# Side-chain swaps in a nanobody against phosphoribosyl-ATP pyrophosphatase

The nanobody covered a largely helical surface of phosphoribosyl-ATP pyrophosphatase from Planctomycetota, where two tyrosines and a leucine lay among charged side chains and a short polar loop. All structures and outcomes described here were predicted by computation, and none was measured in an experiment.

Target sequence: MSEPQTVLTRLMATIEDRQANPSEKSYTSQLLAGGVAKIGAKITEEAAEVVEAAGEPGDAGREHLVREAADLVYHLLVMLAHRGSNLAEVEAELAHRFGISGLEEKAAR

Starting nanobody: QLQLVESGGGLVQAGGSMRLSCAASRNVAEDLMGWHRQAPGKQRELVAKIWFDLPDYADSVKGRFTISRDNTKNTVYLQMNSLKVEDTAVYYCAAINTKTGQTYWGQGTQVTVSS

Folding the sequences together gives this model.
Amino acid sequence: MSEPQTVLTRLMATIEDRQANPSEKSYTSQLLAGGVAKIGAKITEEAAEVVEAAGEPGDAGREHLVREAADLVYHLLVMLAHRGSNLAEVEAELAHRFGISGLEEKAAR
Amino acid sequence: QLQLVESGGGLVQAGGSMRLSCAASRNVAEDLMGWHRQAPGKQRELVAKIWFDLPDYADSVKGRFTISRDNTKNTVYLQMNSLKVEDTAVYYCAAINTKTGQTYWGQGTQVTVSS
């Protein structure tokens, strides 16, 4: 049964496709070839830009923050792919933490 | 500054194919790149866009048009297949610097689809 793809799911799939089918024409392929050092440098750069944008006033600052956050998310997903992981594993970790809370409450009732 | 130069437009019969190119004057690998078009008497509309390797399309061109990029040449392409008369327009390349939000436009290239 087909489910609607979210933007993050499409992005993750695109990154995995680039990993499986590398091309010197692709930015994602160049990141993956550079490994932890190259991808990590971009994550650090984008994270700093998110913090900087968060300090900027008004709607312009908010819009800048959203753009930097999108760039950070992209590079985080590339790092996950580089190490053989994915967005679904991150979501599963979060769900496990929440499920522990939910199991506790359900059991006590 | 960023300069964008479109090429590849011209006359084509309905059902035919055409490939547009957009050459950028600097590296645009991290920019949001896109193609827009403006038909006579109509507003300019988004046709396709690509961010890194993630494409997106207007409903009217899905399945017929493909956007792609070659970052070694700082070039973005629009492959147009199964062309229809209503695809007739001036096609513009656009780049959005995602850090500043600034948009840069090319001069446009005419695409004319004859029946």

Residues are numbered sequentially along each chain, not by an antibody scheme. Initially, the binder's CDR1 met target Y27 and K42, CDR2 spanned target residues including L11, R18 and Y74, and CDR3 faced target R67 and an acidic cluster. Each round began from the best design so far, called the working design.

## Round 1: L54F + Q102E

The prediction was that L54F + Q102E greatly weakened binding. In CDR2, L54 had rested against target R10 and L11, while Q102 in CDR3 had no lasting contact. The variant could not be placed reliably, so crowding by the larger ring was only a possible explanation.

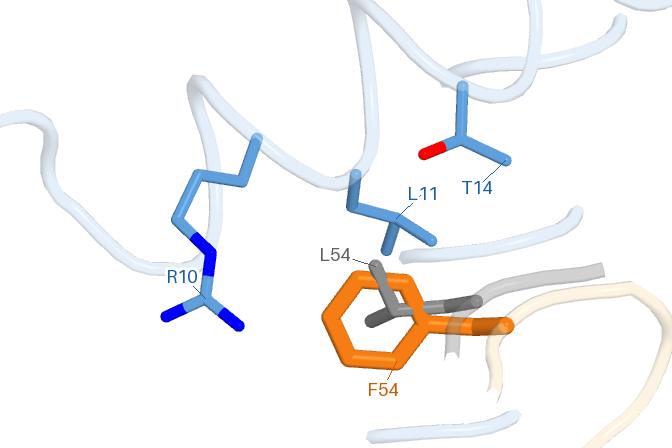
L54F is shown near target R10, L11 and T14, with the old side chain gray, the new one orange and target residues blue. Only one of the repeated predictions is pictured each time, with dashes for its possible hydrogen bonds; the discussion ignores those that don't recur across predictions.

## Round 2: D53E + Q102E

The binder received D53E + Q102E, and predicted binding stayed about the same, so neither swap was kept. In CDR2, D53 had touched target R18 and hydrogen-bonded to target S26 and T28. The longer glutamate gained a salt bridge to R18 but lost the T28 hydrogen bond, perhaps an even trade. Binder E102 found no regular partner.

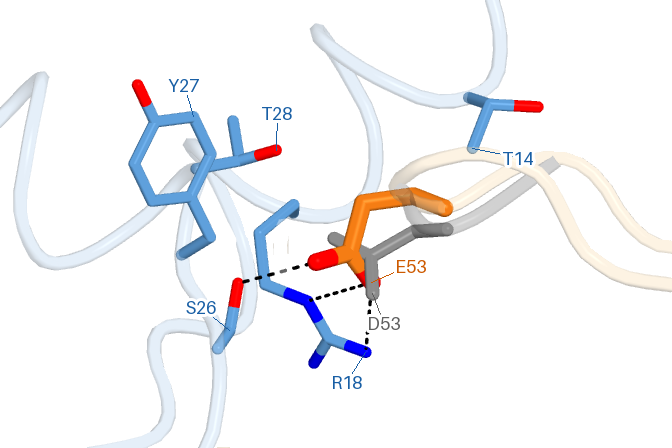
D53E is shown with target R18, S26 and T28.

## Round 3: T98L + T100V

Compared with the working design, T98L + T100V gave a predicted loss. In CDR3, L98 kept the backbone hydrogen bond to target R67 and added packing there, while position 100 still only grazed that arginine. Removing two hydroxyls may have suited this charged surface poorly, although the contacts showed no clear cause.

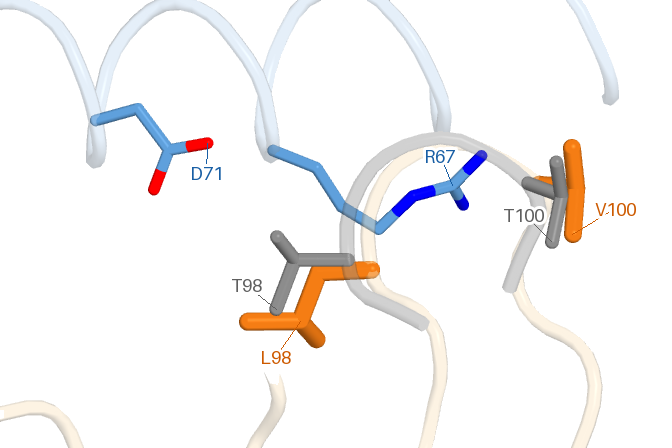
T98L + T100V is shown beside target R67 and D71.

## Round 4: I96F + K99H

Introduced into CDR3, I96F + K99H produced a gain in predicted binding, and both swaps entered the working design. F96 lay against target R67, whereas isoleucine had made no stable contact. H99 gave up lysine's salt bridges to target E46, E49, E68 and D71, but hydrogen-bonded to E68 and added a backbone hydrogen bond to target H64. Aromatic rings often pack well against arginine, though either swap could have supplied the gain.

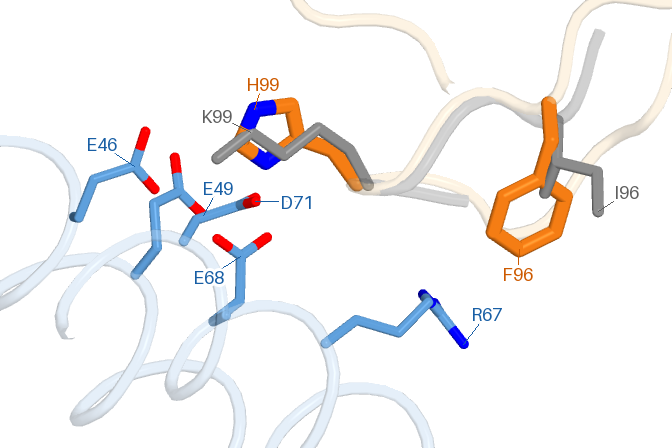
I96F + K99H is shown with target E46, E49, R67, E68 and D71.

## Round 5: E30N + T98S

E30N + T98S was predicted to weaken binding. In CDR1, N30 hydrogen-bonded to target Y27 but lost glutamate's packing on that ring and its salt bridge to target K42. Binder S98 kept its hydrogen bonds, while H99 lost its backbone bond to target R67. These losses apparently outweighed new contacts by binder W51 and F52.

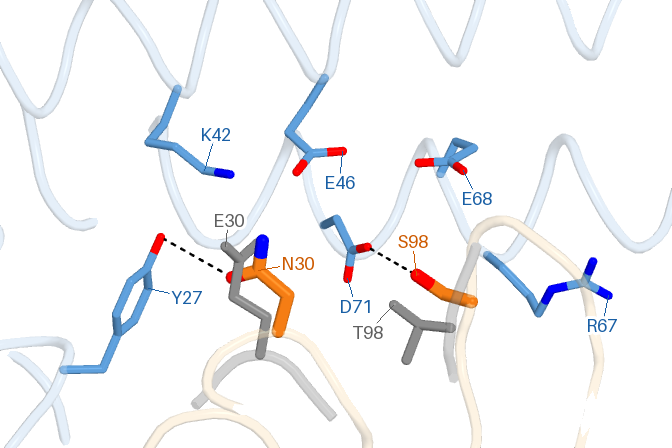
E30N + T98S is shown with target Y27, K42, R67 and D71.

## Round 6: D53E + Q102K

The swaps D53E + Q102K were made, and the computed outcome was an improvement, so both were kept. Binder E53 retained the salt bridge to target R18 and hydrogen bond to target S26, and packed against target T14 and T28. Binder L54 and P55 gained contacts with target R10. K102 had no steady partner, although its charge might have acted at a distance.

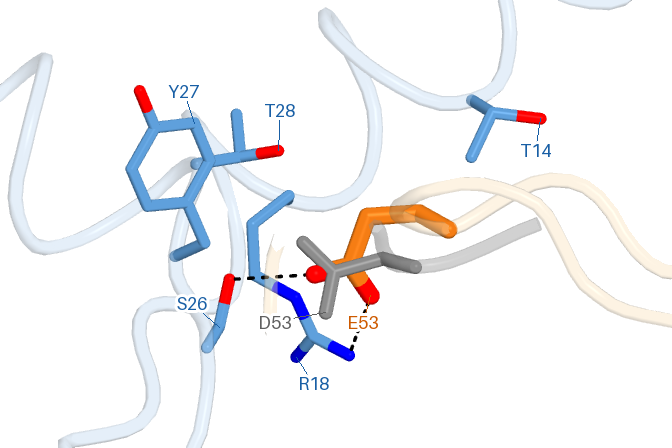
D53E is shown among target T14, R18, S26 and T28.

## Round 7: E53R + D56S

Against the updated working design, E53R + D56S gave a large predicted loss. No dependable binding arrangement emerged. Reversing the charge that had paired with target R18 plausibly caused repulsion, whereas binder D56 had only brushed target R10.

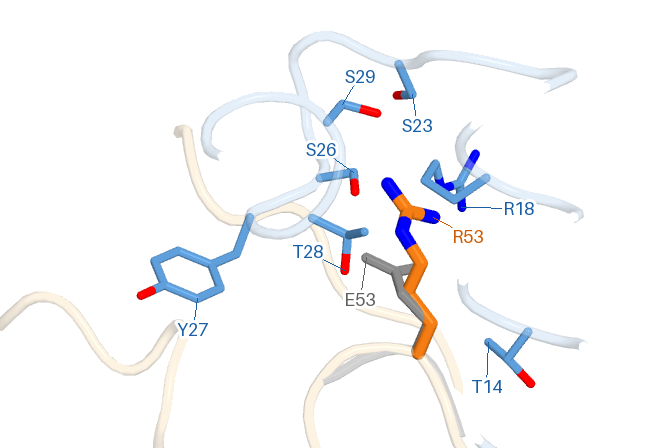
E53R is laid onto the earlier design's pose near target R18, S26 and T28.

## Round 8: Y57I + G101N

Placed in the working design, Y57I + G101N produced a steep fall in modelled binding. In CDR3, N101 gained a hydrogen bond and packing with target R67, while CDR2 position 57 remained without a stable contact. However, binder L54 lost its packing on target L11, and binder P55 and H99 lost backbone bonds to target R10 and R67. Removing a flexible glycine or a supporting tyrosine may have reshaped the loops.

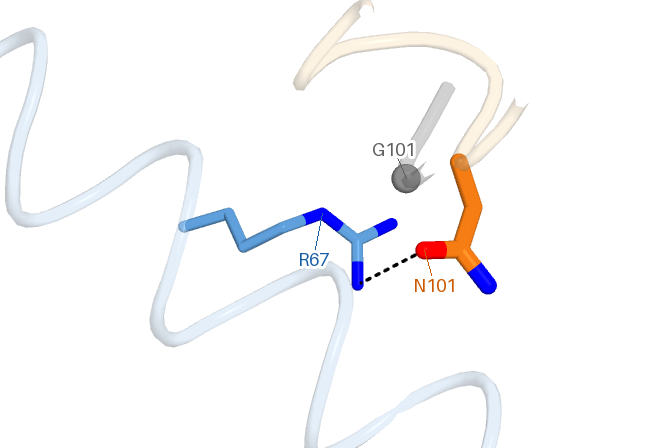
G101N is shown beside target R67.

## Round 9: E53D + L54F

E53D + L54F was expected to weaken binding severely. Binder D53 still paired with target R18, and F54 reached target T14 as well as R10 and L11. Yet binder P55 lost its backbone bond to R10, suggesting that the ring gained contact by displacing the loop.

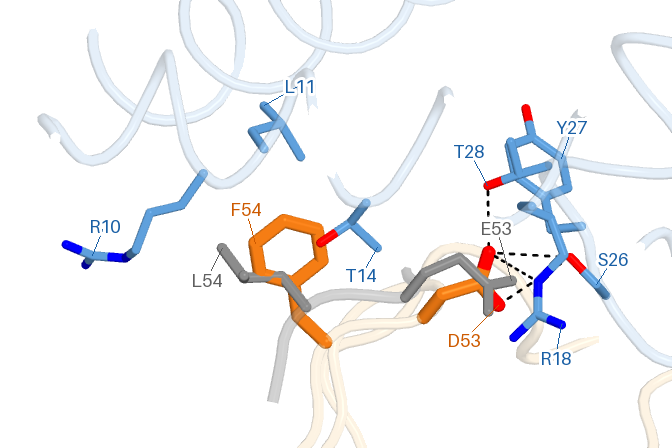
E53D + L54F is shown with target R10, L11, T14 and R18.

## Round 10: F52Y + E53T

CDR2 received F52Y + E53T, and predicted binding declined sharply. The variant had no convincing placement. Binder F52 had nestled against target Y27 and Y74, where an added hydroxyl might fit poorly, and threonine could not replace the salt bridge to target R18.

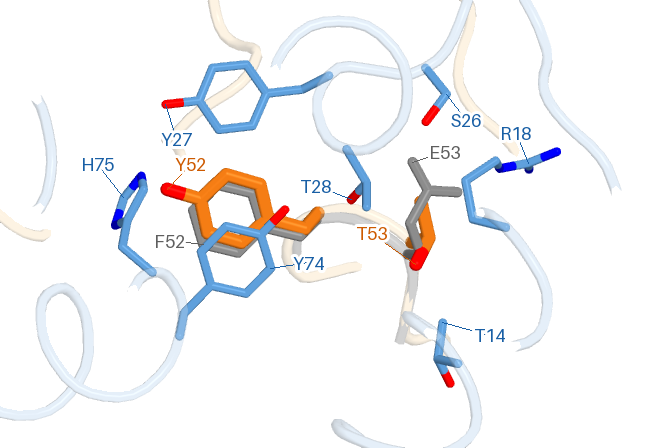
F52Y + E53T is overlaid on the earlier design's pose with target R18, Y27 and Y74.

## Round 11: W51Q + E53D

Relative to the working design, W51Q + E53D gave a predicted gain and was carried forward. In CDR2, W51 had packed against target A70 and Y74, whereas glutamine only skimmed target D71. Binder D53 touched target R18 without a salt bridge and kept the hydrogen bond to target S26. The contacts did not explain the gain. Binder P55 again lost its bond to target R10, so that loss alone was unlikely to explain round 9.

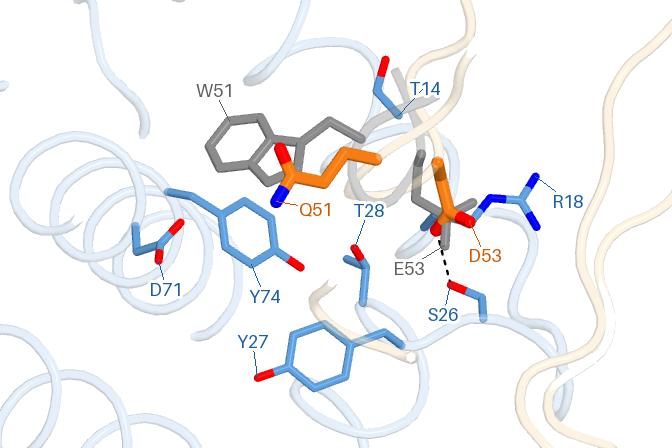
W51Q + E53D is shown with target R18, S26, D71 and Y74.

## Round 12: D53E + H99K

Added to this new working design, D53E + H99K produced a loss in computed binding. Binder E53 regained the salt bridge to target R18. K99 bridged to target E46, E49 and E68 but lacked histidine's backbone bond to target R67. The new charge pairs may not have repaid the cost of shedding water.

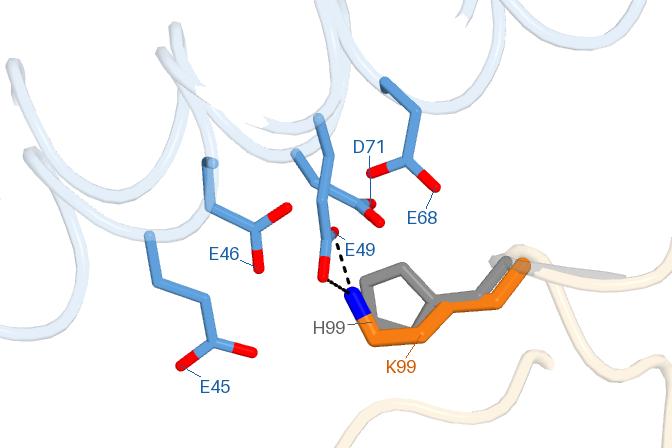
H99K is shown facing target E46, E49, E68 and D71.

## Round 13: E30Y + L54F

The prediction for E30Y + L54F was much weaker binding. Binder Y30 packed against target Y27, D71 and H75 and hydrogen-bonded to target E46 and D71, but surrendered the salt bridge to target K42. F54 again reached target T14. Every variant containing F54 had fared badly, which cast suspicion on that ring without isolating it.

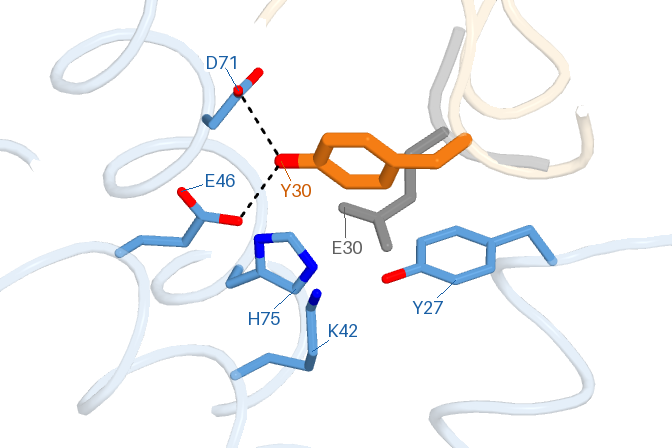
E30Y is shown among target Y27, K42, E46, D71 and H75.

## Round 14: F52Y + D53N

With F52Y + D53N, the modelled outcome was a large decline. The complex was too uncertain to assign contacts. Binder F52 had lain against target L11, Y27 and Y74, and D53 against target R18. A hydroxyl in the hydrophobic patch, the missing negative charge, or both could have been responsible.

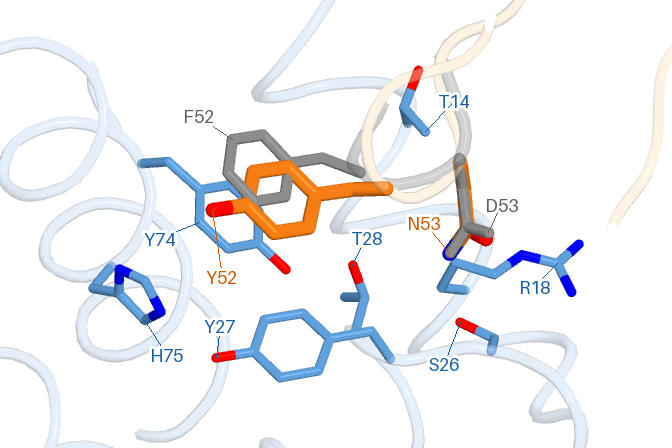
F52Y + D53N is laid onto the earlier design's pose near target R18, S26, Y27 and Y74.

## Round 15: Q51N + D53Q

Set against the working design, Q51N + D53Q gave a heavy predicted loss. No reliable pose was found. Because binder Q51 had made little contact, removing the acid beside target R18 seemed the likelier cause.

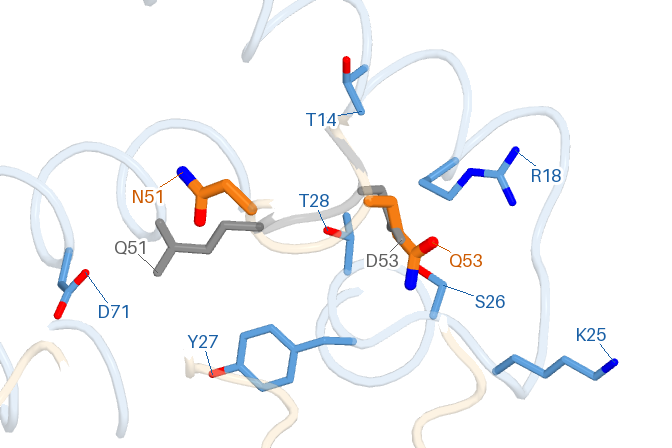
Q51N + D53Q is overlaid on the earlier design's pose with target R18, S26 and D71.

## Round 16: H99K + G101P

Introduced into CDR3, H99K + G101P reduced predicted binding. K99 formed salt bridges to target E46, E49, E68 and D71, and P101 leaned on target R67. Position 99 lost its backbone bonds to target H64 and R67, perhaps because lysine or the rigid proline shifted the loop.

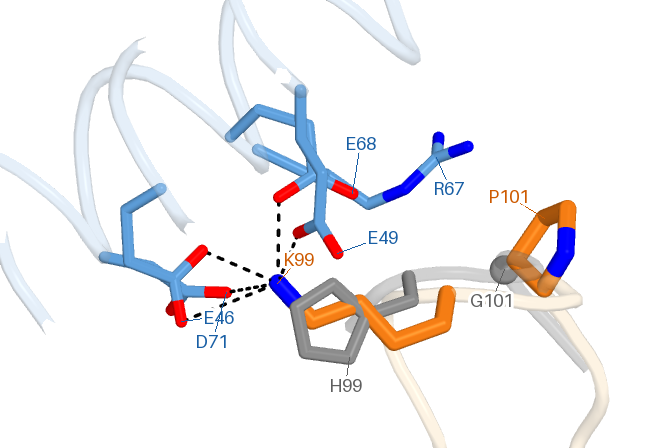
H99K + G101P is shown with target E46, E49, R67, E68 and D71.

## W51Q + I96F + K99H + Q102K

The best design came from round 11 and was predicted to bind far better than the start. It carried these four swaps, with position 53 back at aspartate.

Final nanobody: QLQLVESGGGLVQAGGSMRLSCAASRNVAEDLMGWHRQAPGKQRELVAKIQFDLPDYADSVKGRFTISRDNTKNTVYLQMNSLKVEDTAVYYCAAFNTHTGKTYWGQGTQVTVSS

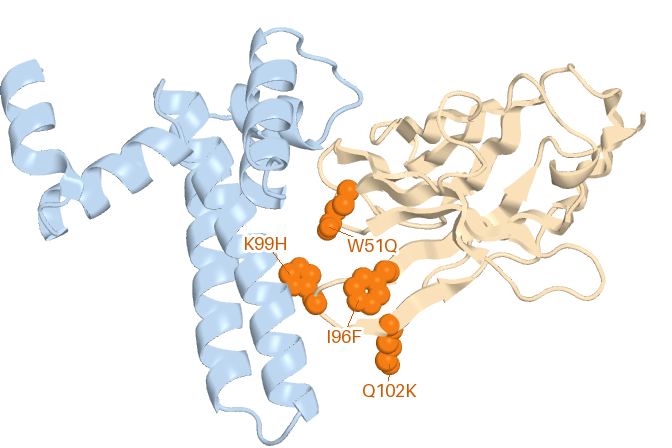
The final complex is shown with the target pale blue, the binder pale orange and side chains that differ from the start as orange spheres.

## What this target wants from a binder

In CDR2, the predictions favored phenylalanine at 52 against target L11, Y27 and Y74, an acid of either length at 53 beside target R18 and S26, and leucine at 54 against target R10 and L11. Tryptophan at 51 was dispensable. The best design also retained E30 opposite target K42, and framework D70 and N71, never varied, against target K25.

In CDR3, they favored F96 against target R67 together with H99 hydrogen-bonded to target E68, while T98 bonded to target R67 and D71.

They disfavored variants with tyrosine at binder position 52, phenylalanine at 54, no acid at 30 or 53, lysine restored at 99, or a replacement for G101. Because swaps came in pairs, these individual preferences remain inferences. Extra packing or salt bridges alone did not ensure better predicted binding.